Changing a nanobody against a nicotinate-nucleotide adenylyltransferase

The target, a probable nicotinate-nucleotide adenylyltransferase from Actinomycetota, has this sequence: MSSAGGAAIGVLGSAFNPPHLGHLALAQEAAWQLGLEEVILVPTGNAPHKRIAEDPGREVRMEMTELAAADDDRFSVSALEVEREGPSYTYETLEALAEERADRELVFVMGADAAVGLESWRQPERVVELANIAVARRAGVSDAEVAATMRSLGCEGRATMLEMPQFGVSSSTVRERAGQGRPLRYLVPDAVAEMIEERGIYR

The starting binder is a nanobody with this sequence: EVKLVESGGGLVQPGGSLRLSCAASGSIFSDYDMGWYRQTPGKQRDLVADITIVGKTNYGDSVKGRFTISRDNTKNTVYLQMNSLKPEDTAVYYCYGQHELGEPYWGQGTQVTVSS

Backbone model:
Amino acid sequence: MSSAGGAAIGVLGSAFNPPHLGHLALAQEAAWQLGLEEVILVPTGNAPHKRIAEDPGREVRMEMTELAAADDDRFSVSALEVEREGPSYTYETLEALAEERADRELVFVMGADAAVGLESWRQPERVVELANIAVARRAGVSDAEVAATMRSLGCEGRATMLEMPQFGVSSSTVRERAGQGRPLRYLVPDAVAEMIEERGIYR
Amino acid sequence: EVKLVESGGGLVQPGGSLRLSCAASGSIFSDYDMGWYRQTPGKQRDLVADITIVGKTNYGDSVKGRFTISRDNTKNTVYLQMNSLKPEDTAVYYCYGQHELGEPYWGQGTQVTVSS
């Protein structure tokens, strides 16, 4: 395996509400296994098809995401969706990132449950045209289901199942703990925990 | 594959009660935030209630105090207890489930009709 083999850039989209160590571990595993030189974290902007629970606001989520990425040169944060007026669709985000990165190869990192539903997205053929796909396994979704969907979109040879441990940390758990005043250390990056505590986010 | 199956809809008189159920497939239920939206013809879907993986609940303003959402992870089922029903509660009720790295899953919907 070559960690320096490509100009490929990973893209990991999430609400980051808040960002937590599970997100960073996924980004790291994608970067390592696929030889990515960068993983761009993209906080969700206006996504009317997706509810963001206890949302402190897209600008706050952007700021927390920047804090989460700050200590790791492999990670960067894009404001593309946060700054976009109107609905945000993944194919549009990927088009913009492809232009910003001089048409470098992109790898879109997603959960297996999203991957098996990709055919129902807005312009799914455009998504798989713009990026190779890296899939984080989820309980209840088989590799075969993912492969079948990738085959139907004509991208099976450009989709990879990531090998990584399942992390038990979720944003919902972090938000509940924050609301209770419980420590967040070792669940989120320290800078994110500090911001949440100082500003009373999720209280 | 995640499937959401709603049941319990129907016709009820104003002031009555109804309990909706939504059964989710597989072990993924405990890792998903679950909830209910409703839709009347010609309008956008409105949030009714949701419940996070850790049991925290949230309600739309028009149903707060009358509806109660709960989940039973051993049965992979989310419930919506609807009390003091009003004609304005007439709608198709949709179950949904959402994971952090995925898109929401939607059920097929169940009709609730409140009429005298």

The site combines target loops, including His49 to Glu54, with helix residues such as His23, Asp113 and Ser172 and strand residues such as Ser14, Phe108 and Met110. Numbering runs sequentially along each chain, without an antibody scheme. All structures and binding effects here are computed predictions, and none was measured in a laboratory.

What does p.Asp31Asn do in CDR1? Predicted binding is essentially unchanged. The binder's Asp31 has no steady contact, whereas Asn31 lies against the target's Asp113 and hydrogen-bonds to it. A neutral amide suits an acidic neighbor, but the binder's Glu103 loses its bond to target His49, which may offset the gain. The starting design stays.

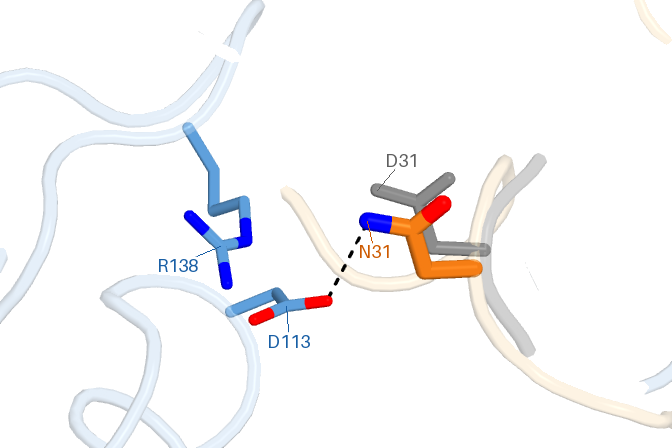
The p.Asp31Asn change near target Asp113 and Arg138, with the old side chain gray, the new one orange and target residues blue. Each close-up shows one of several predicted models, with close polar atoms joined by dashes; a bond that most other predictions lack is treated as absent in the text.

How about p.Asp50Arg + p.Leu101Ile, in CDR2 and CDR3? The mutant is predicted to bind much more weakly, has no reliable pose and is dropped. Beforehand, the binder's Asp50 forms a salt bridge with target Arg51, and its Leu101 contacts target Gly111 and Arg138. Placing arginine opposite arginine could cause repulsion, although the isoleucine may also contribute.

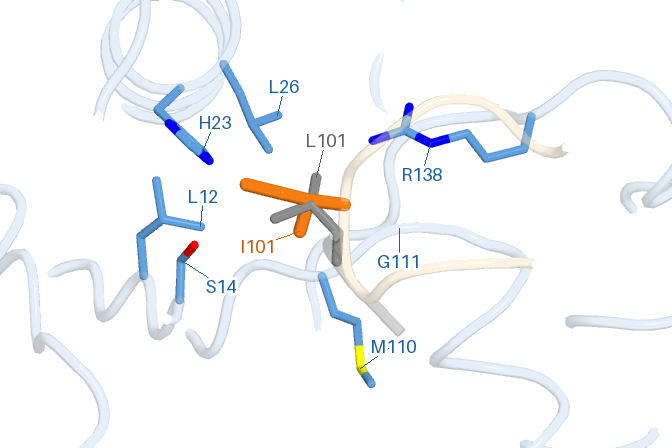
The p.Leu101Ile change with target Ser14, Met110, Gly111 and Arg138.

What follows from p.Asp31Asn + p.Ile53Asp + p.Gln98Tyr, one in each CDR? The modelled interface improves, making this the best design so far. Asn31 again bonds to target Asp113. The binder's Asp53 hydrogen-bonds to target Ser172, where isoleucine only rested against it. Tyr98 gives up glutamine's bond to the target's Arg51 backbone and lies against Ala47 and Lys50. The pose shifts, bringing the binder's Tyr37 and Tyr96 onto that loop too. Since Asn31 alone made no difference, the gain probably involves the other changes.

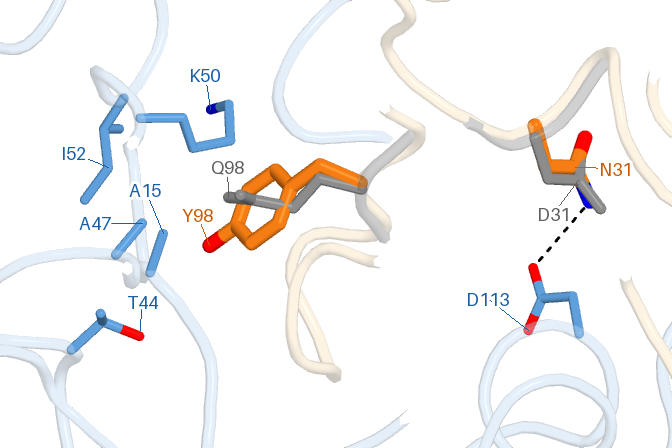
The p.Gln98Tyr and p.Asp31Asn changes with target Ala47, Lys50, Ile52 and Asp113.

What happens with p.Ile28Trp in CDR1? Predicted binding stays about level, and the change is not kept. The binder's Ile28 touches target Asp113, Val116 and Val141, while tryptophan retains only Val116. Either hydrophobic side chain seems acceptable, with no evident reward for bulk.

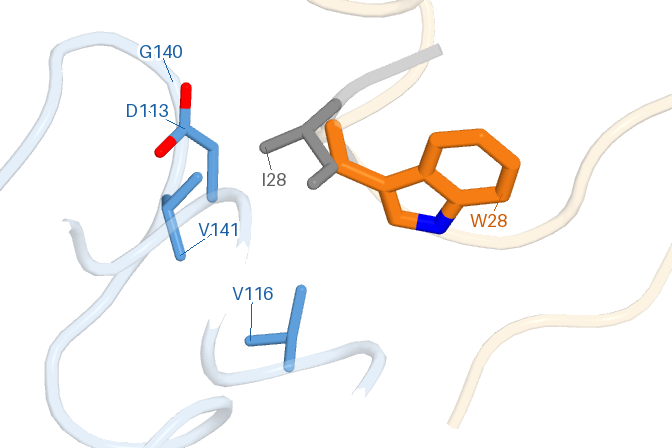
The p.Ile28Trp change with target Asp113, Val116, Gly140 and Val141.

And p.Tyr32Thr + p.Asp53Pro + p.Tyr98Phe? Together they are predicted to weaken binding, so they are discarded. Unlike Tyr32, the binder's shorter Thr32 makes no bond to the target's Asp113 backbone. Pro53 touches target Ser172 but lacks aspartate's hydrogen bond. Phe98 keeps the ring contacts with target Ala47 and Lys50 and adds Ile52, so the lost polar contacts are the likelier cost.

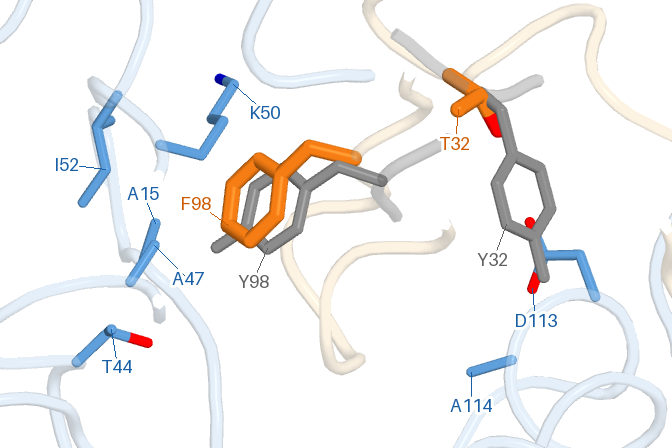
The p.Tyr98Phe and p.Tyr32Thr changes with target Ala47, Lys50, Ile52 and Asp113.

Where does p.Thr52Tyr + p.Glu103Leu lead? Predicted binding falls sharply, no dependable pose emerges, and neither change is kept. The binder's Thr52 only grazes the target, but its Glu103 sits against target Tyr89 and Trp121 and hydrogen-bonds to Thr90 and the Arg122 backbone. Leucine's side chain cannot make such bonds, and a tyrosine at 52 might also crowd its surroundings.

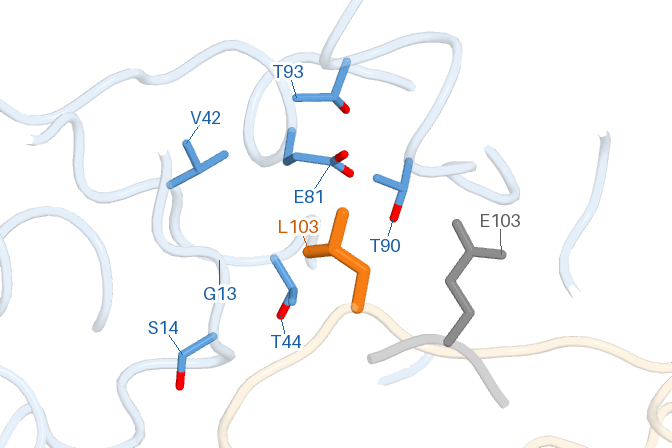
The p.Glu103Leu change with target Ser14, Thr44, Glu81 and Thr90.

What is the effect of p.Ser27Arg + p.Gly102Ser? The modelled interface deteriorates, and the pair is set aside. In CDR1, Arg27 trades serine's hydrogen bonds to target Gly140 and Glu145 for a salt bridge with Glu145 and contact with Val116. In CDR3, Ser102 meets target Ala114 and Trp121, where glycine merely brushed Trp121, while the binder's His99 leaves Ala114. An added salt bridge does not guarantee a gain.

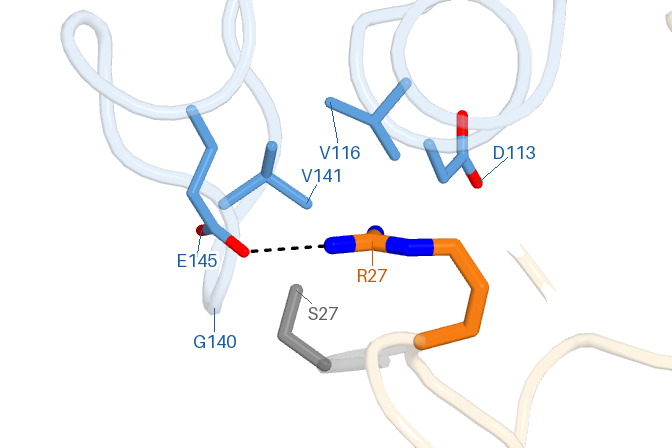
The p.Ser27Arg change with target Val116, Gly140, Val141 and Glu145.

How does p.Glu100Gly + p.Gly102Phe fare in CDR3? It is predicted to bind far more weakly, cannot be placed with confidence and is not retained. The binder's Glu100 hydrogen-bonds to target His23 and Ser171, and backbone to backbone with Ala15. Glycine removes the acidic side chain, while phenylalanine adds a ring near target Trp121. Either could disrupt the loop.

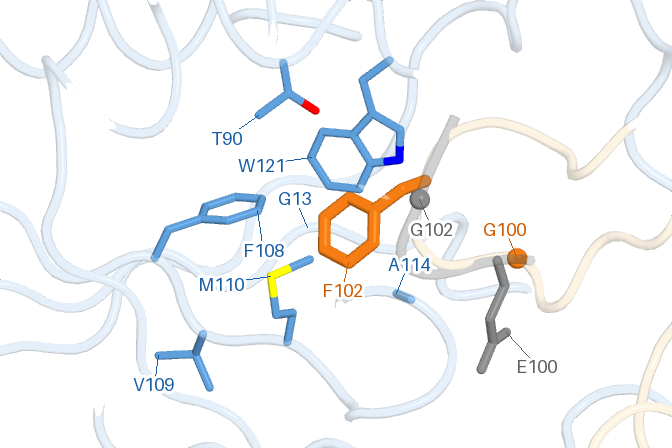
The p.Glu100Gly and p.Gly102Phe changes with target Phe108, Met110, Ala114 and Trp121.

What about the consecutive changes p.Glu103Trp + p.Pro104Asp + p.Tyr105His? This mutant is predicted to bind more weakly and is left behind. Trp103 lies against target Ala114 and Gly117, giving up glutamate's bonds to Thr90 and Arg122. Asp104 loses proline's contact with target Pro48 and Lys50, and His105 only skims target Ser120, where tyrosine rested. New bonds from the binder's Asp53 and Glu100 apparently fail to compensate.

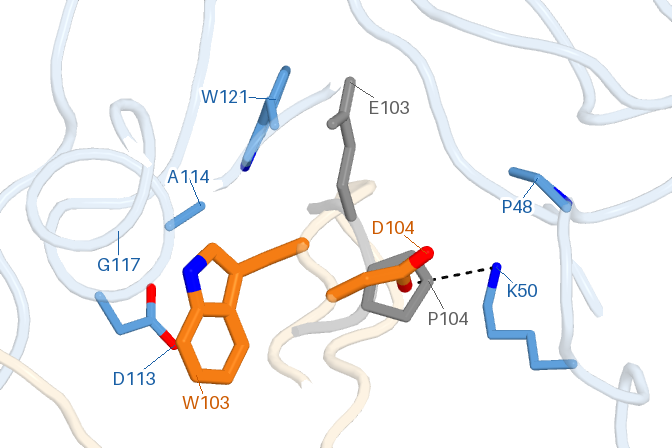
The p.Glu103Trp and p.Pro104Asp changes with target Pro48, Lys50, Ala114 and Gly117.

What comes of p.Thr52Gln + p.Tyr105Gly? The pair is predicted to strengthen binding and is carried into the best design so far. Where threonine hardly touched, the binder's Gln52 lies against target Ala53 and hydrogen-bonds to Glu54 and Arg175. Its longer amide can both donate and accept, which suits these oppositely charged partners. Gly105 largely gives up contact with target Ser120, and the binder's Asp50 salt bridge and Glu100 bond to target His23 lapse. Glutamine is the plausible source of the gain, but it is not tested alone.

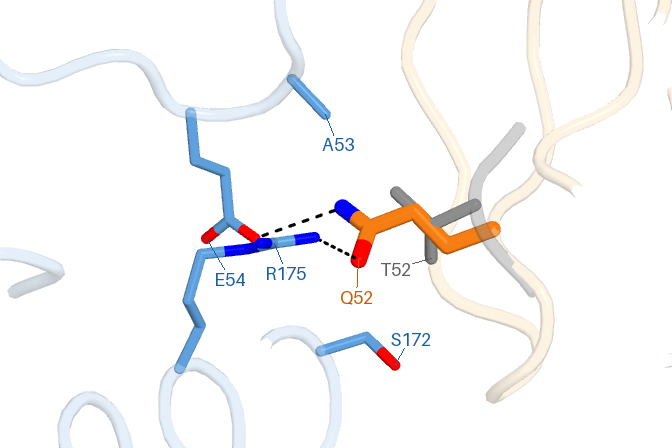
The p.Thr52Gln change with target Ala53, Glu54, Ser172 and Arg175.

What does p.Leu101Val do by itself? The mutant is predicted to bind more tightly and becomes the best design so far. The binder's Leu101 touches target Ser14 and Ala114. Valine keeps these and adds Phe108, Met110 and Trp121, suggesting that the shorter side chain seats better in this largely hydrophobic pocket. The salt bridge from Asp50 to target Arg51 and the bond from Glu100 to target His23 also return.

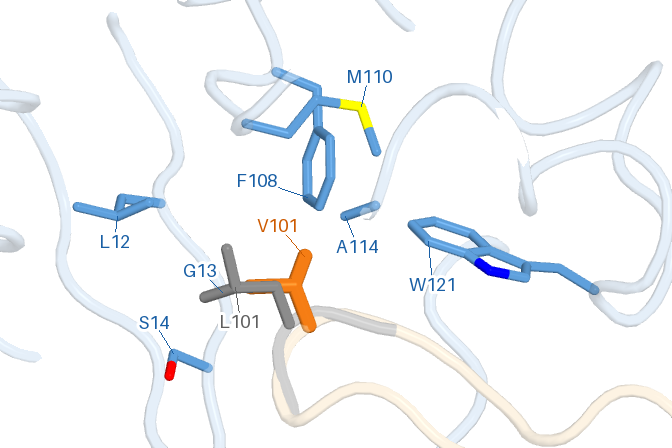
The p.Leu101Val change with target Ser14, Phe108, Met110, Ala114 and Trp121.

How does the interface respond to p.Asp53Gly + p.Tyr96Ser? It deteriorates greatly in the model, so both are rejected. Gly53 loses the hydrogen bond to target Ser172, and Ser96 loses tyrosine's contact with target His49. A new salt bridge between the binder's Asp33 and target Arg175 is apparently too little to replace them.

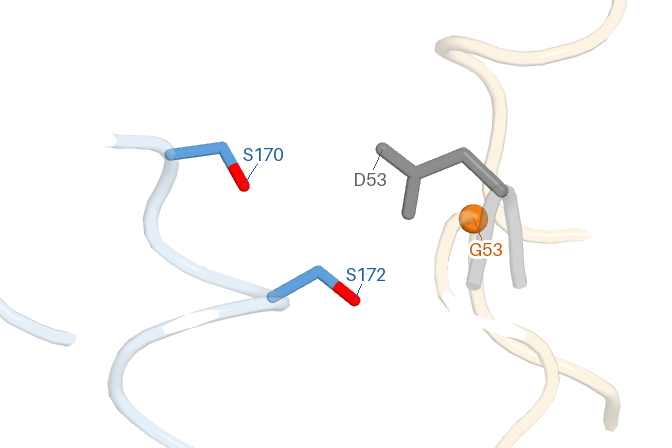
The p.Asp53Gly change with target Ser170 and Ser172.

What happens under p.Ser27Leu + p.His99Gln? Binding is predicted to weaken greatly, and the mutant is dropped. Leu27 has no lasting contact where serine bonded to target Gly140 and Glu145. Gln99 only grazes target Asp113 and Ala114, losing histidine's hydrogen bond to Asp113. The binder's Tyr32 also releases the target's Asp113 backbone, suggesting that this whole edge loosens.

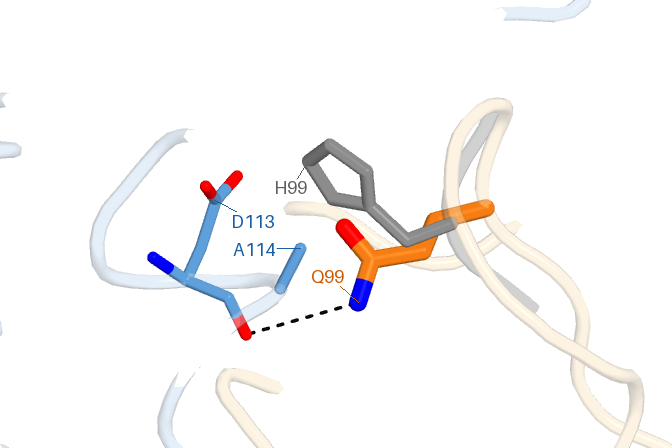
The p.His99Gln change with target Asp113 and Ala114.

And with p.Ser27Leu + p.Gly102Asp? Predicted binding is much weaker, and the best design so far stands. Leu27 again forfeits serine's bonds, and the binder's Tyr32 again lets go of target Asp113. Asp102, like glycine, scarcely meets target Trp121, so its contacts explain little. The repeated losses point toward Leu27 without isolating it.

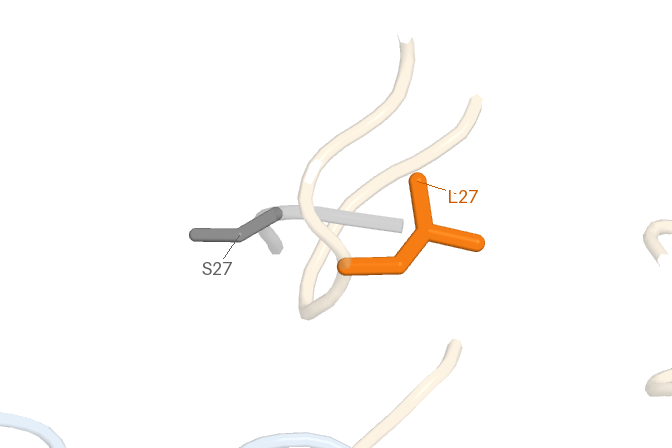
The p.Ser27Leu change, with no target residue near enough to be drawn.

What results from p.Tyr32Ile + p.Glu100Tyr + p.Gly102Ile? The mutant is predicted to bind far more weakly, yields no trustworthy pose and is discarded. It removes the binder's tyrosine that bonds to target Asp113 and the glutamate that bonds to target Ser14, His23 and Ser171, while adding bulk near Trp121. Their separate costs are unknown.

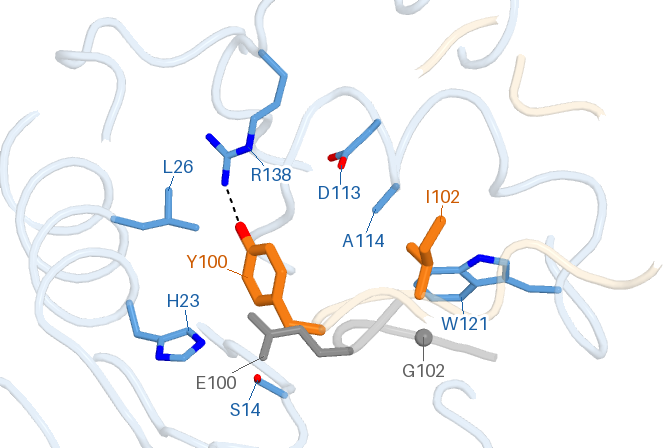
The p.Glu100Tyr and p.Gly102Ile changes with target Ser14, His23, Ala114 and Trp121.

What of p.Gly102Glu + p.Glu103Leu, which moves a glutamate one place along CDR3? Predicted binding drops steeply, the pose is uncertain, and the pair is not kept. The binder's Glu103 bonds to the backbone of target Thr90 and Arg122. A glutamate at 102 presumably cannot stand in for it, and the loop may also need glycine's small size or flexibility.

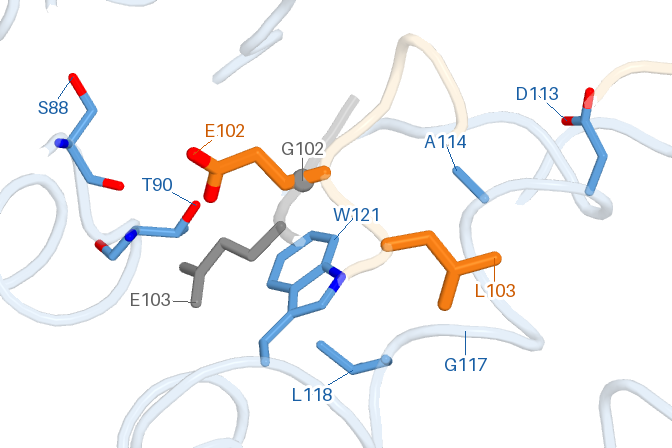
The p.Glu103Leu and p.Gly102Glu changes with target Thr90, Ala114, Gly117 and Trp121.

The overall best design carries p.Asp31Asn + p.Thr52Gln + p.Ile53Asp + p.Gln98Tyr + p.Leu101Val + p.Tyr105Gly. It has a confidently modelled interface and is predicted to bind far more tightly than the start.

Its sequence is: EVKLVESGGGLVQPGGSLRLSCAASGSIFSNYDMGWYRQTPGKQRDLVADIQDVGKTNYGDSVKGRFTISRDNTKNTVYLQMNSLKPEDTAVYYCYGYHEVGEPGWGQGTQVTVSS

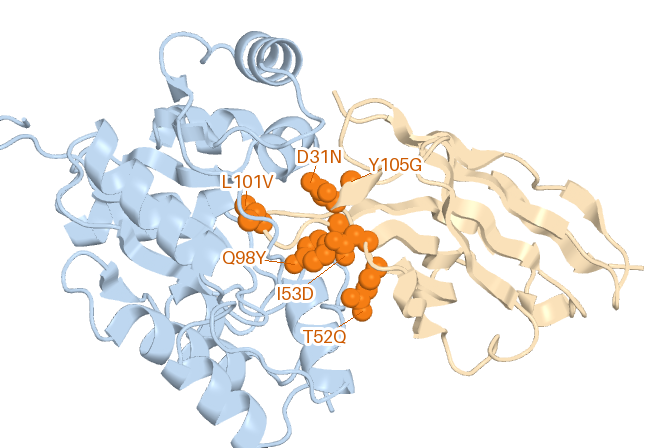
The whole final complex, with the target pale blue, the binder pale orange and the changed side chains as orange spheres.

So what does this target want from a binder? The predictions favor a CDR3 with compact, hydrophobic Val101 against target Phe108, Met110 and Trp121, the only gain traced to a single change. Around it they favor Glu100 toward target Ser14, His23 and Ser171, glycine at 102, and Glu103 toward the backbone of target Thr90 and Arg122. The binder's aromatic Tyr37, Tyr96 and Tyr98, along with Pro104, cover target His49.

Elsewhere they favor well-matched polar side chains. In CDR2, Gln52 meets target Glu54 and Arg175, Asp53 meets Ser172, and Asp50 faces Arg51. The binder's small, polar Ser27 bonds to target Gly140 and Glu145, while its Asn31, Tyr32 and His99 bond to target Asp113.

The predictions argue against removing the glutamates at binder positions 100 and 103, giving 102 a side chain, enlarging 27, stripping the hydrogen bonds at 32, 53 or 99, or setting a positive charge opposite target Arg51. These warnings all come from combined changes, so each is less certain than the case for valine at 101.